The target is a putative quinol monooxygenase from Gammaproteobacteria.

Target sequence: MIDIVAFIQPKPEKFAHCRRLITEILAPTLLEEGCKRFELFTENNNTLVLVETFESQEALDFHYNQDYVKSVFAEYEFALEKEPEIHKLLRVNDDSKH

Starting minibinder sequence: RSFLELFEDKLPRITGVREGGFHSETVQVEGDEYVSVVHSKRNGKDRYVFLYMRENPDGDLDTVHQAVANVPPSQLPAEINAFEAEVRAL

Modelled complex:
Amino acid sequence: MIDIVAFIQPKPEKFAHCRRLITEILAPTLLEEGCKRFELFTENNNTLVLVETFESQEALDFHYNQDYVKSVFAEYEFALEKEPEIHKLLRVNDDSKH
Amino acid sequence: RSFLELFEDKLPRITGVREGGFHSETVQVEGDEYVSVVHSKRNGKDRYVFLYMRENPDGDLDTVHQAVANVPPSQLPAEINAFEAEVRAL
């Protein structure tokens, strides 16, 4: 399992545009066999937050290789205040001996 | 009206997806609330995505709840009912 949180901070005038672009890839991403979670949130009305789970690195690589994902990253080059912040997470209690 | 009643006339299109294809239907539940059912068939396997959405002040739809089911088309009505139960429990 690979857990990710991504922070996407659009320019103010591009916020609605970026929210729409990411919303449009929710269904195609959730249709990917290796996708377990892909949810969009906002923070402080200026940041889009994706919470993602993929079953493997291969599943994550497949996701990044999709044309609909590449199209979103291409838009980020001109629409964001800064580069996306993408963080891999570790589960706090990943010990099955509990 | 239940989610299943809202999708009743769309079920043939949703479930009639051929290998390698997909189909999506969206219905308005009430006010600013929408539900989508998406079907994809790949390698003989059926996968359904359910989205519960609300319209925001900008006129776009925000996803509030989602679910995935790997079931044959004959089980879609049951999965729609299960999704409604999840939405009602929010």

Every verdict on binding below, like every structure, is a computed prediction and not a measurement.

The binder's D60, on strand 4, rests against the target's R20. In what direction, if any, would the swap D60W move predicted binding?

Sharply downward, so the starting design remains the incumbent, the best design so far. The mutant cannot be placed reliably on the target. A small acid probably suits this arginine-bearing stretch of target helix better than a bulky, uncharged ring.

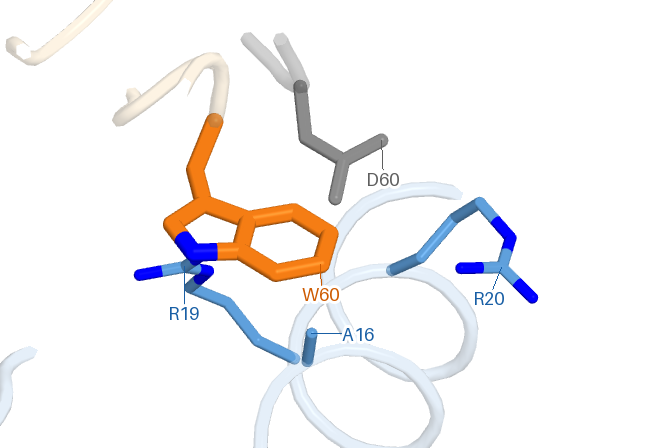
D60W laid onto the earlier design's pose, with the old side chain gray, the new one orange and the target's A16, R19 and R20 blue. Here and below, any dashes link polar atoms that lie close in one sampled model; the discussion ignores those that don't recur across predictions.

On strand 3, the binder's N56 only grazes the target's R19. Is the N56I mutant predicted to be a stronger binder than the incumbent?

No, far weaker, and no trustworthy bound arrangement emerges. So faint a contact does not explain the loss. Asparagine's polar amide may help shape the adjoining binder loop in a way that isoleucine cannot.

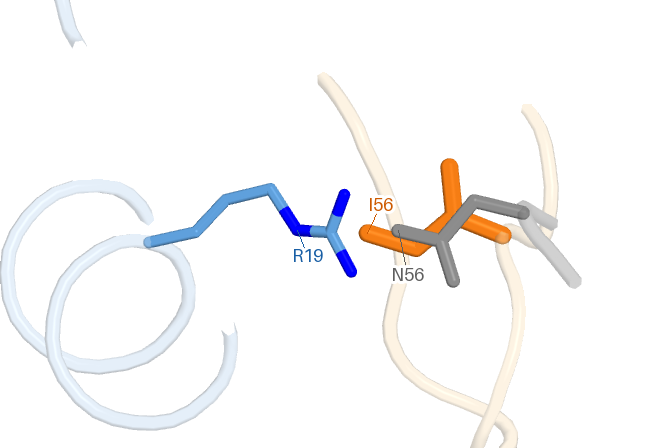
N56I superimposed on the earlier design's pose, with the target's R19.

The binder's S40, on strand 2, lies against the target's L31. Would S40A leave the binder holding the target any differently in the prediction?

Yes, more strongly, and this mutant becomes the incumbent. A40 meets the same leucine. The likely benefit is that a plain methyl group suits a nonpolar neighbor better than a hydroxyl, which is costly to remove from water.

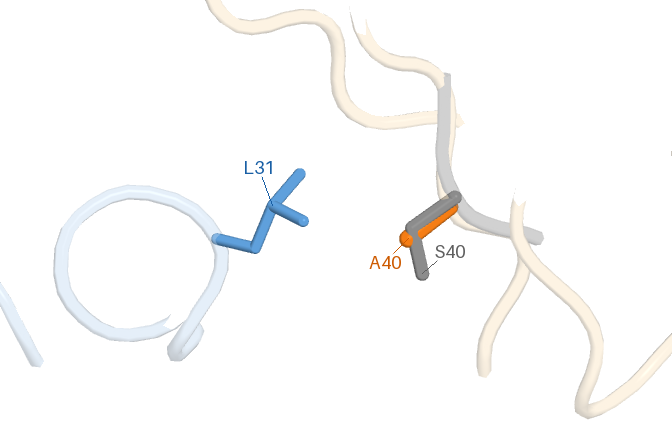
S40A beside the target's L31.

Q66, on the binder's strand 4, touches the target's L30 and E39 and hydrogen bonds to the backbone of its F38. Does Q66I weaken or strengthen modelled binding?

It weakens it greatly, leaving the binder's position uncertain. Isoleucine's side chain cannot form hydrogen bonds, so the swap probably removes an anchor to the target's strand.

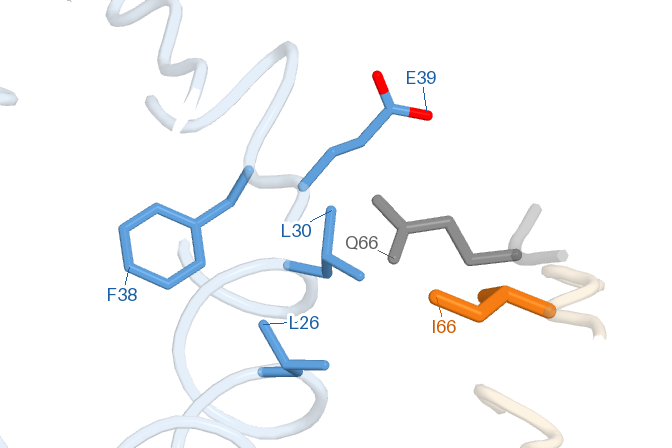
Q66I with the target's L26, L30, F38 and E39.

The binder's L61, also on strand 4, just brushes the target's T23. Suppose someone claims that L61R makes a better predicted binder than the incumbent. Do you agree?

Disagree; it is predicted to bind far worse, with no dependable placement. The marginal contact offers little explanation. Perhaps the leucine supports the binder's own fold where a long, charged side chain fits poorly.

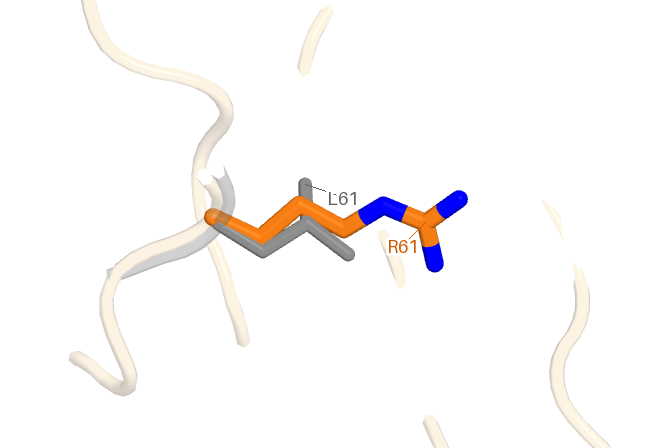
L61R laid onto the earlier design's pose, with no target residue near enough to draw.

From strand 3, the binder's R47 hydrogen bonds to the target's backbone at L30, L31, E32 and C35, and also leans on L31. Is R47V expected to increase affinity?

No; a large decrease is expected, and the mutant finds no convincing seat on the target. Arginine can reach out and donate hydrogen bonds to several backbone carbonyls where a helix gives way to a loop. Short, nonpolar valine presumably forfeits that whole network.

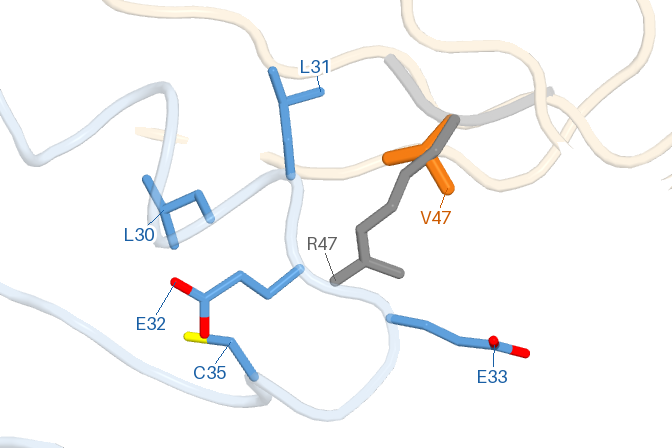
R47V overlaid on the earlier design's pose, with the target's L30, L31, E32, E33 and C35.

The binder's N56 still makes only glancing contact with the target's R19. Which way, if at all, would N56D shift computed binding?

Far downward, and the modelled complex is unreliable. An acid near an arginine sounds attractive, but the binder already has D58, D60 and D62 in this region. Since isoleucine also fares badly, the position seems to favor a side chain that is both polar and neutral.

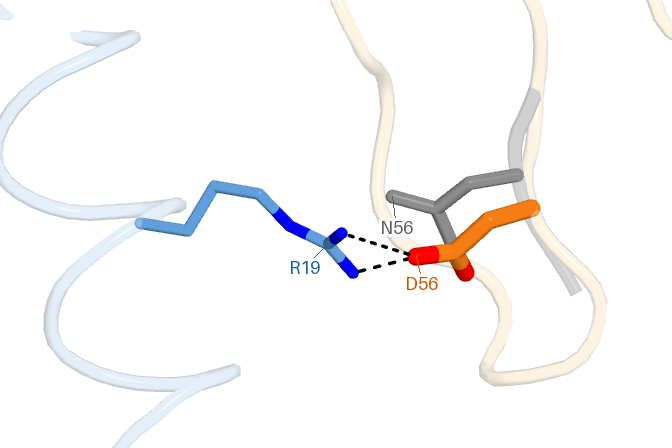
N56D with the target's R19.

D58, in a binder loop, forms a salt bridge with the target's R19. Is the D58K mutant a stronger predicted binder than the incumbent?

No, much weaker, and where it would sit is unclear. Reversing the charge probably turns attraction to R19 into repulsion, with the target's R20 adding more positive charge nearby.

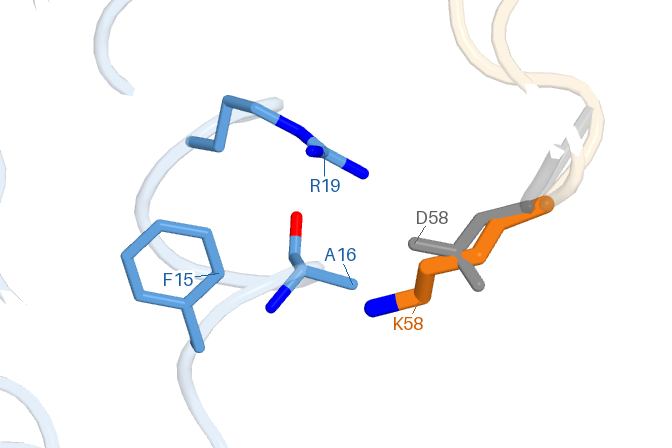
D58K laid onto the earlier design's pose, with the target's F15, A16 and R19.

The binder's V38, on strand 2, presses against the target's L31. Would V38H make any difference to how the binder is predicted to hold on?

Yes, it is expected to bind far more strongly, and the new incumbent carries both S40A and V38H. H38 keeps the contact with L31 and also reaches the target's A27, while the binder's R47 gains packing against the target's E32 and E33. The longer, flat histidine plausibly covers more of the helix and helps R47 settle against the loop beyond it.

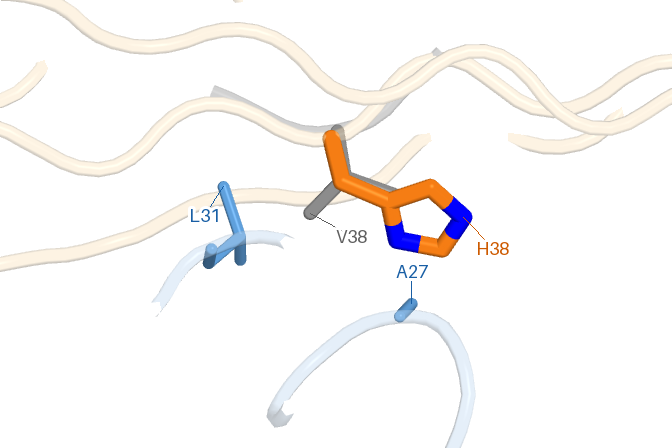
V38H beside the target's A27 and L31.

D62, on the binder's strand 4, has its own salt bridge to the target's R19. Does D62L weaken or strengthen predicted binding?

Neither; it holds about steady, and the incumbent stays. L62 lies against R19 without pairing charges, and the binder's Q66 loses touch with the target's E39. Nonpolar contact along the arginine may make up for the lost bridge.

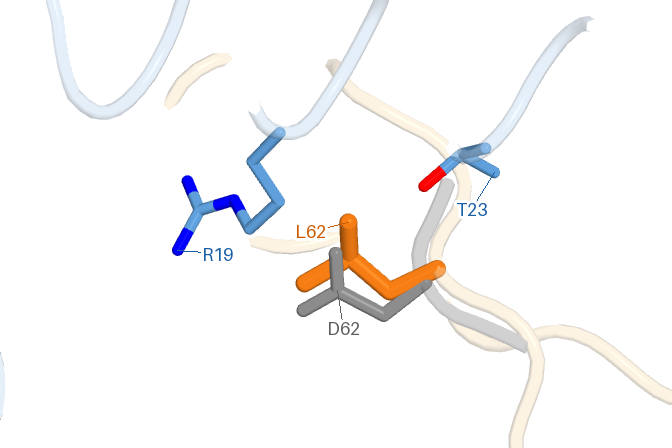
D62L with the target's R19 and T23.

The binder's K41 sits on strand 2 and has no lasting contact with the target. Would you agree that K41P gives a better binder in the prediction?

Disagree; it comes out about equal and is not kept. P41 does not engage the target either, and the contact between the binder's Q66 and the target's E39 again drops away. Proline often disrupts a strand, but any such cost is not evident in this result.

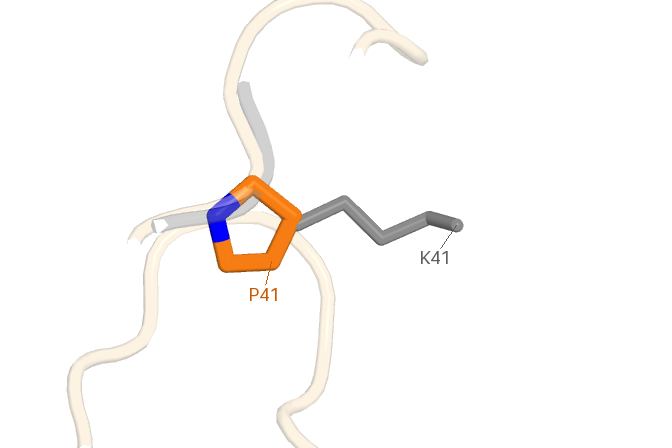
K41P, with no target residue close enough to show.

The binder's R18 lies in a loop, without a consistent partner on the target. Is R18E expected to raise affinity?

No; essentially no change is expected, so the incumbent stands. E18 finds no partner either, which probably explains why this charge reversal is tolerated. The binder's Q66 once more parts from the target's E39, suggesting that this contact matters little.

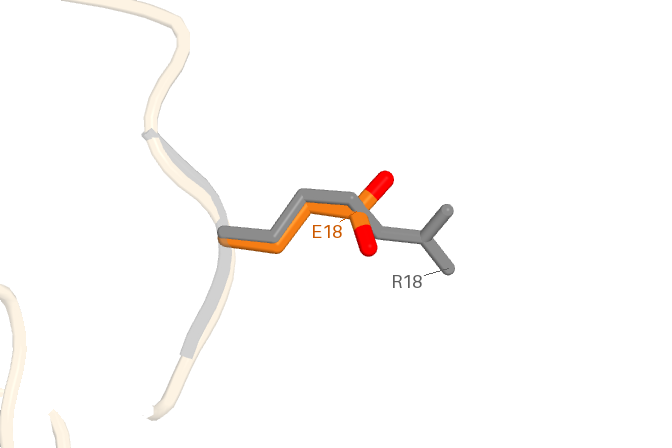
R18E, with no target residue within drawing range.

In the incumbent, Q66 still meets the target's L30 and E39 and hydrogen bonds to its F38 backbone. In what direction, if any, would Q66L move predicted binding?

Steeply downward. L66 retains the contact with L30 but loses both E39 and the hydrogen bond. Other mutants shed the E39 contact without evident cost, so the hydrogen bond is the likelier cause, a reading that also fits Q66I.

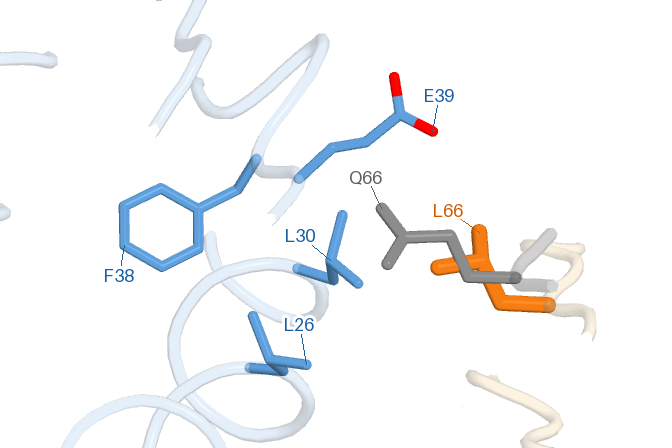
Q66L among the target's L26, L30, F38 and E39.

T63, on the binder's strand 4, rests on the target's L26. Is the T63V mutant computed to be a stronger binder than the incumbent?

Yes, stronger, and T63V joins S40A and V38H in the incumbent. V63 touches the same leucine. Valine has nearly the shape of threonine, with a methyl in place of the hydroxyl, so the gain probably comes from a better nonpolar match, much as with S40A.

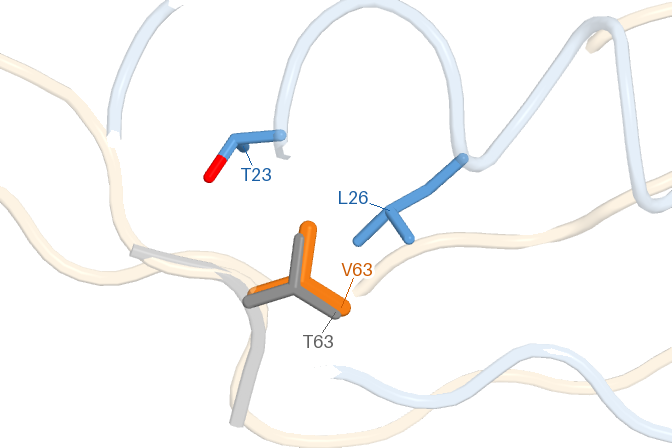
T63V beside the target's T23 and L26.

In this incumbent, too, the binder's N56 scarcely reaches the target's R19. On this background, would N56D leave the binder binding any differently?

Yes, more weakly according to the prediction, though the drop is smaller than before. D56 forms a salt bridge with R19, but the binder's D58 loses its own. The acids appear to compete for one arginine, and the neutral amide may again be missed. A new salt bridge need not be a net gain.

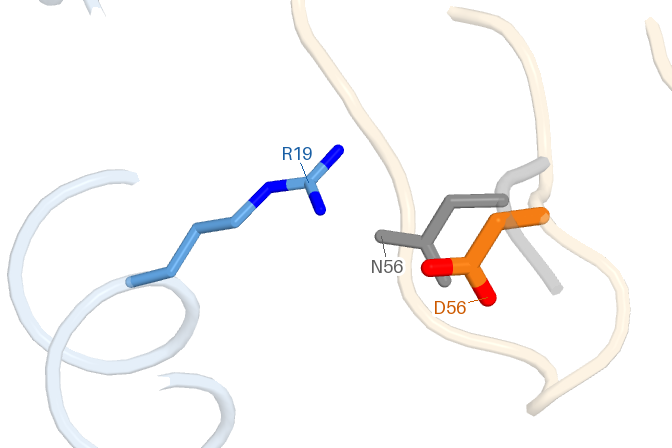
N56D on the updated binder, with the target's R19.

The binder's D62 remains paired with the target's R19. With T63V now present, does D62L weaken or strengthen modelled binding?

Neither; it is again about level and is not carried forward. L62 leans on R19, while the binder's D58 loses its bridge to that arginine and its D60 leaves the target's R20 to form one instead. One acid seems able to cover for another here.

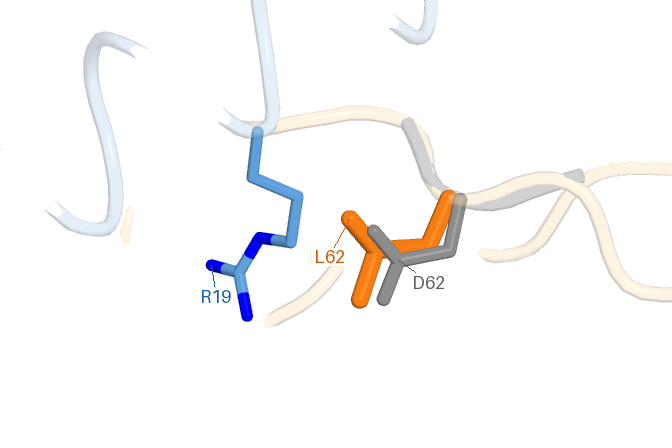
D62L on the updated binder, next to the target's R19.

N81, on the binder's second helix, makes no persistent contact with the target. The claim is that N81D improves predicted binding. Agree or disagree?

Disagree; the mutant is about equal, and the incumbent is unchanged. D81 also stays out of the interface, where its added charge presumably has little to act on.

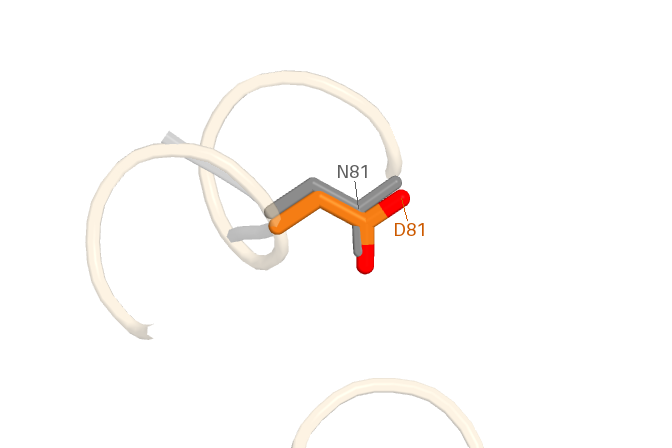
N81D, with no target residue near enough to appear.

K45, on the binder's strand 3, forms a salt bridge with the target's E33. Is K45E expected to increase affinity?

No; it is expected to stay about the same, and K45 is retained. E45 has no stable contact with the target, and the binder's H38 loses touch with the target's L31. The contacts do not explain why these losses cost so little. The bridge may be exposed to water and worth little, with the glutamate free to turn away.

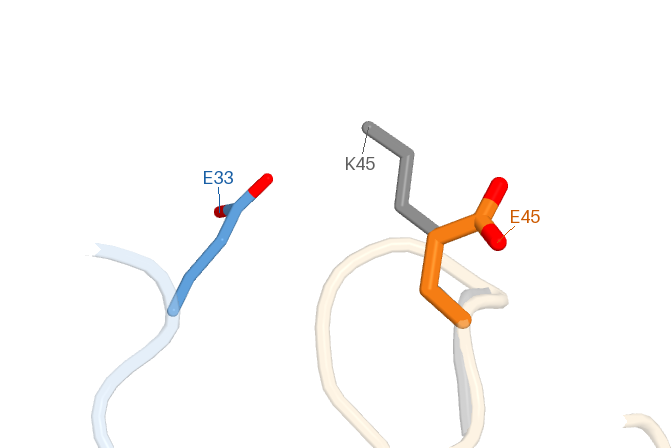
K45E with the target's E33.

The binder's Y48, on strand 3, only skims the target's L31. Which way, if any, would Y48F move computed binding?

Neither way; it stays about where it is, and the swap is not kept. F48 makes no regular contact with the target, so the tyrosine's hydroxyl appears to add little to the interface.

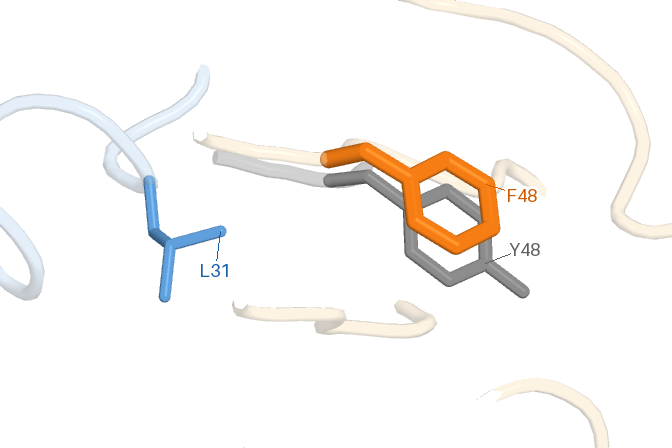
Y48F with the target's L31.

The best design overall carries V38H, S40A and T63V. Its interface is modelled with confidence, and it is predicted to bind far better than the start.

Final sequence: RSFLELFEDKLPRITGVREGGFHSETVQVEGDEYVSVHHAKRNGKDRYVFLYMRENPDGDLDVVHQAVANVPPSQLPAEINAFEAEVRAL

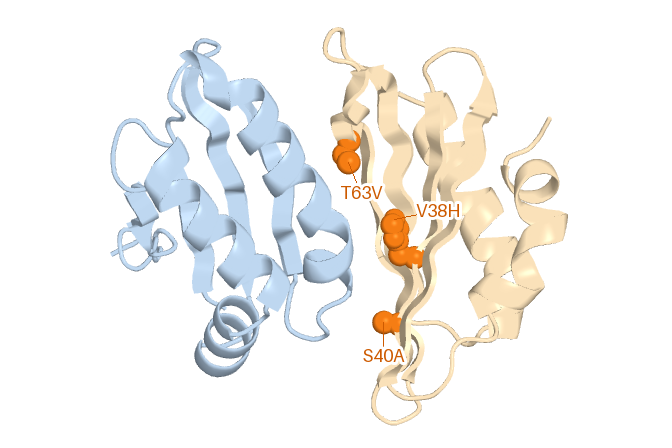
The whole final complex, with the target pale blue, the binder pale orange and the side chains that differ from the start as orange spheres.

Against this target, the predictions favor a binder sheet that covers the nonpolar helix surface formed by L26, A27, L30 and L31. On the binder, that means histidine at 38 to span A27 and L31, alanine at 40 and valine at 63, the latter two in preference to their hydroxyl-bearing counterparts. The binder's V49 and V68 complete the patch, although no swap tests them.

The predictions also favor two long polar side chains that hydrogen bond to the target's backbone: arginine at binder position 47, for the helix end and following loop, and glutamine at 66, for the target's F38. Facing the target's R19 and R20, they favor aspartates at binder positions 58 and 60, with a neutral asparagine at 56 and leucine at 61 alongside. Binder position 62 accepts aspartate or leucine, and the swaps at 18, 41, 45, 48 and 81 make little computed difference.

The changes to avoid, by these predictions, are nonpolar replacements for either backbone anchor, positive charge at binder position 58 or 61, a bulky aromatic at 60, and either isoleucine or an extra acid at 56.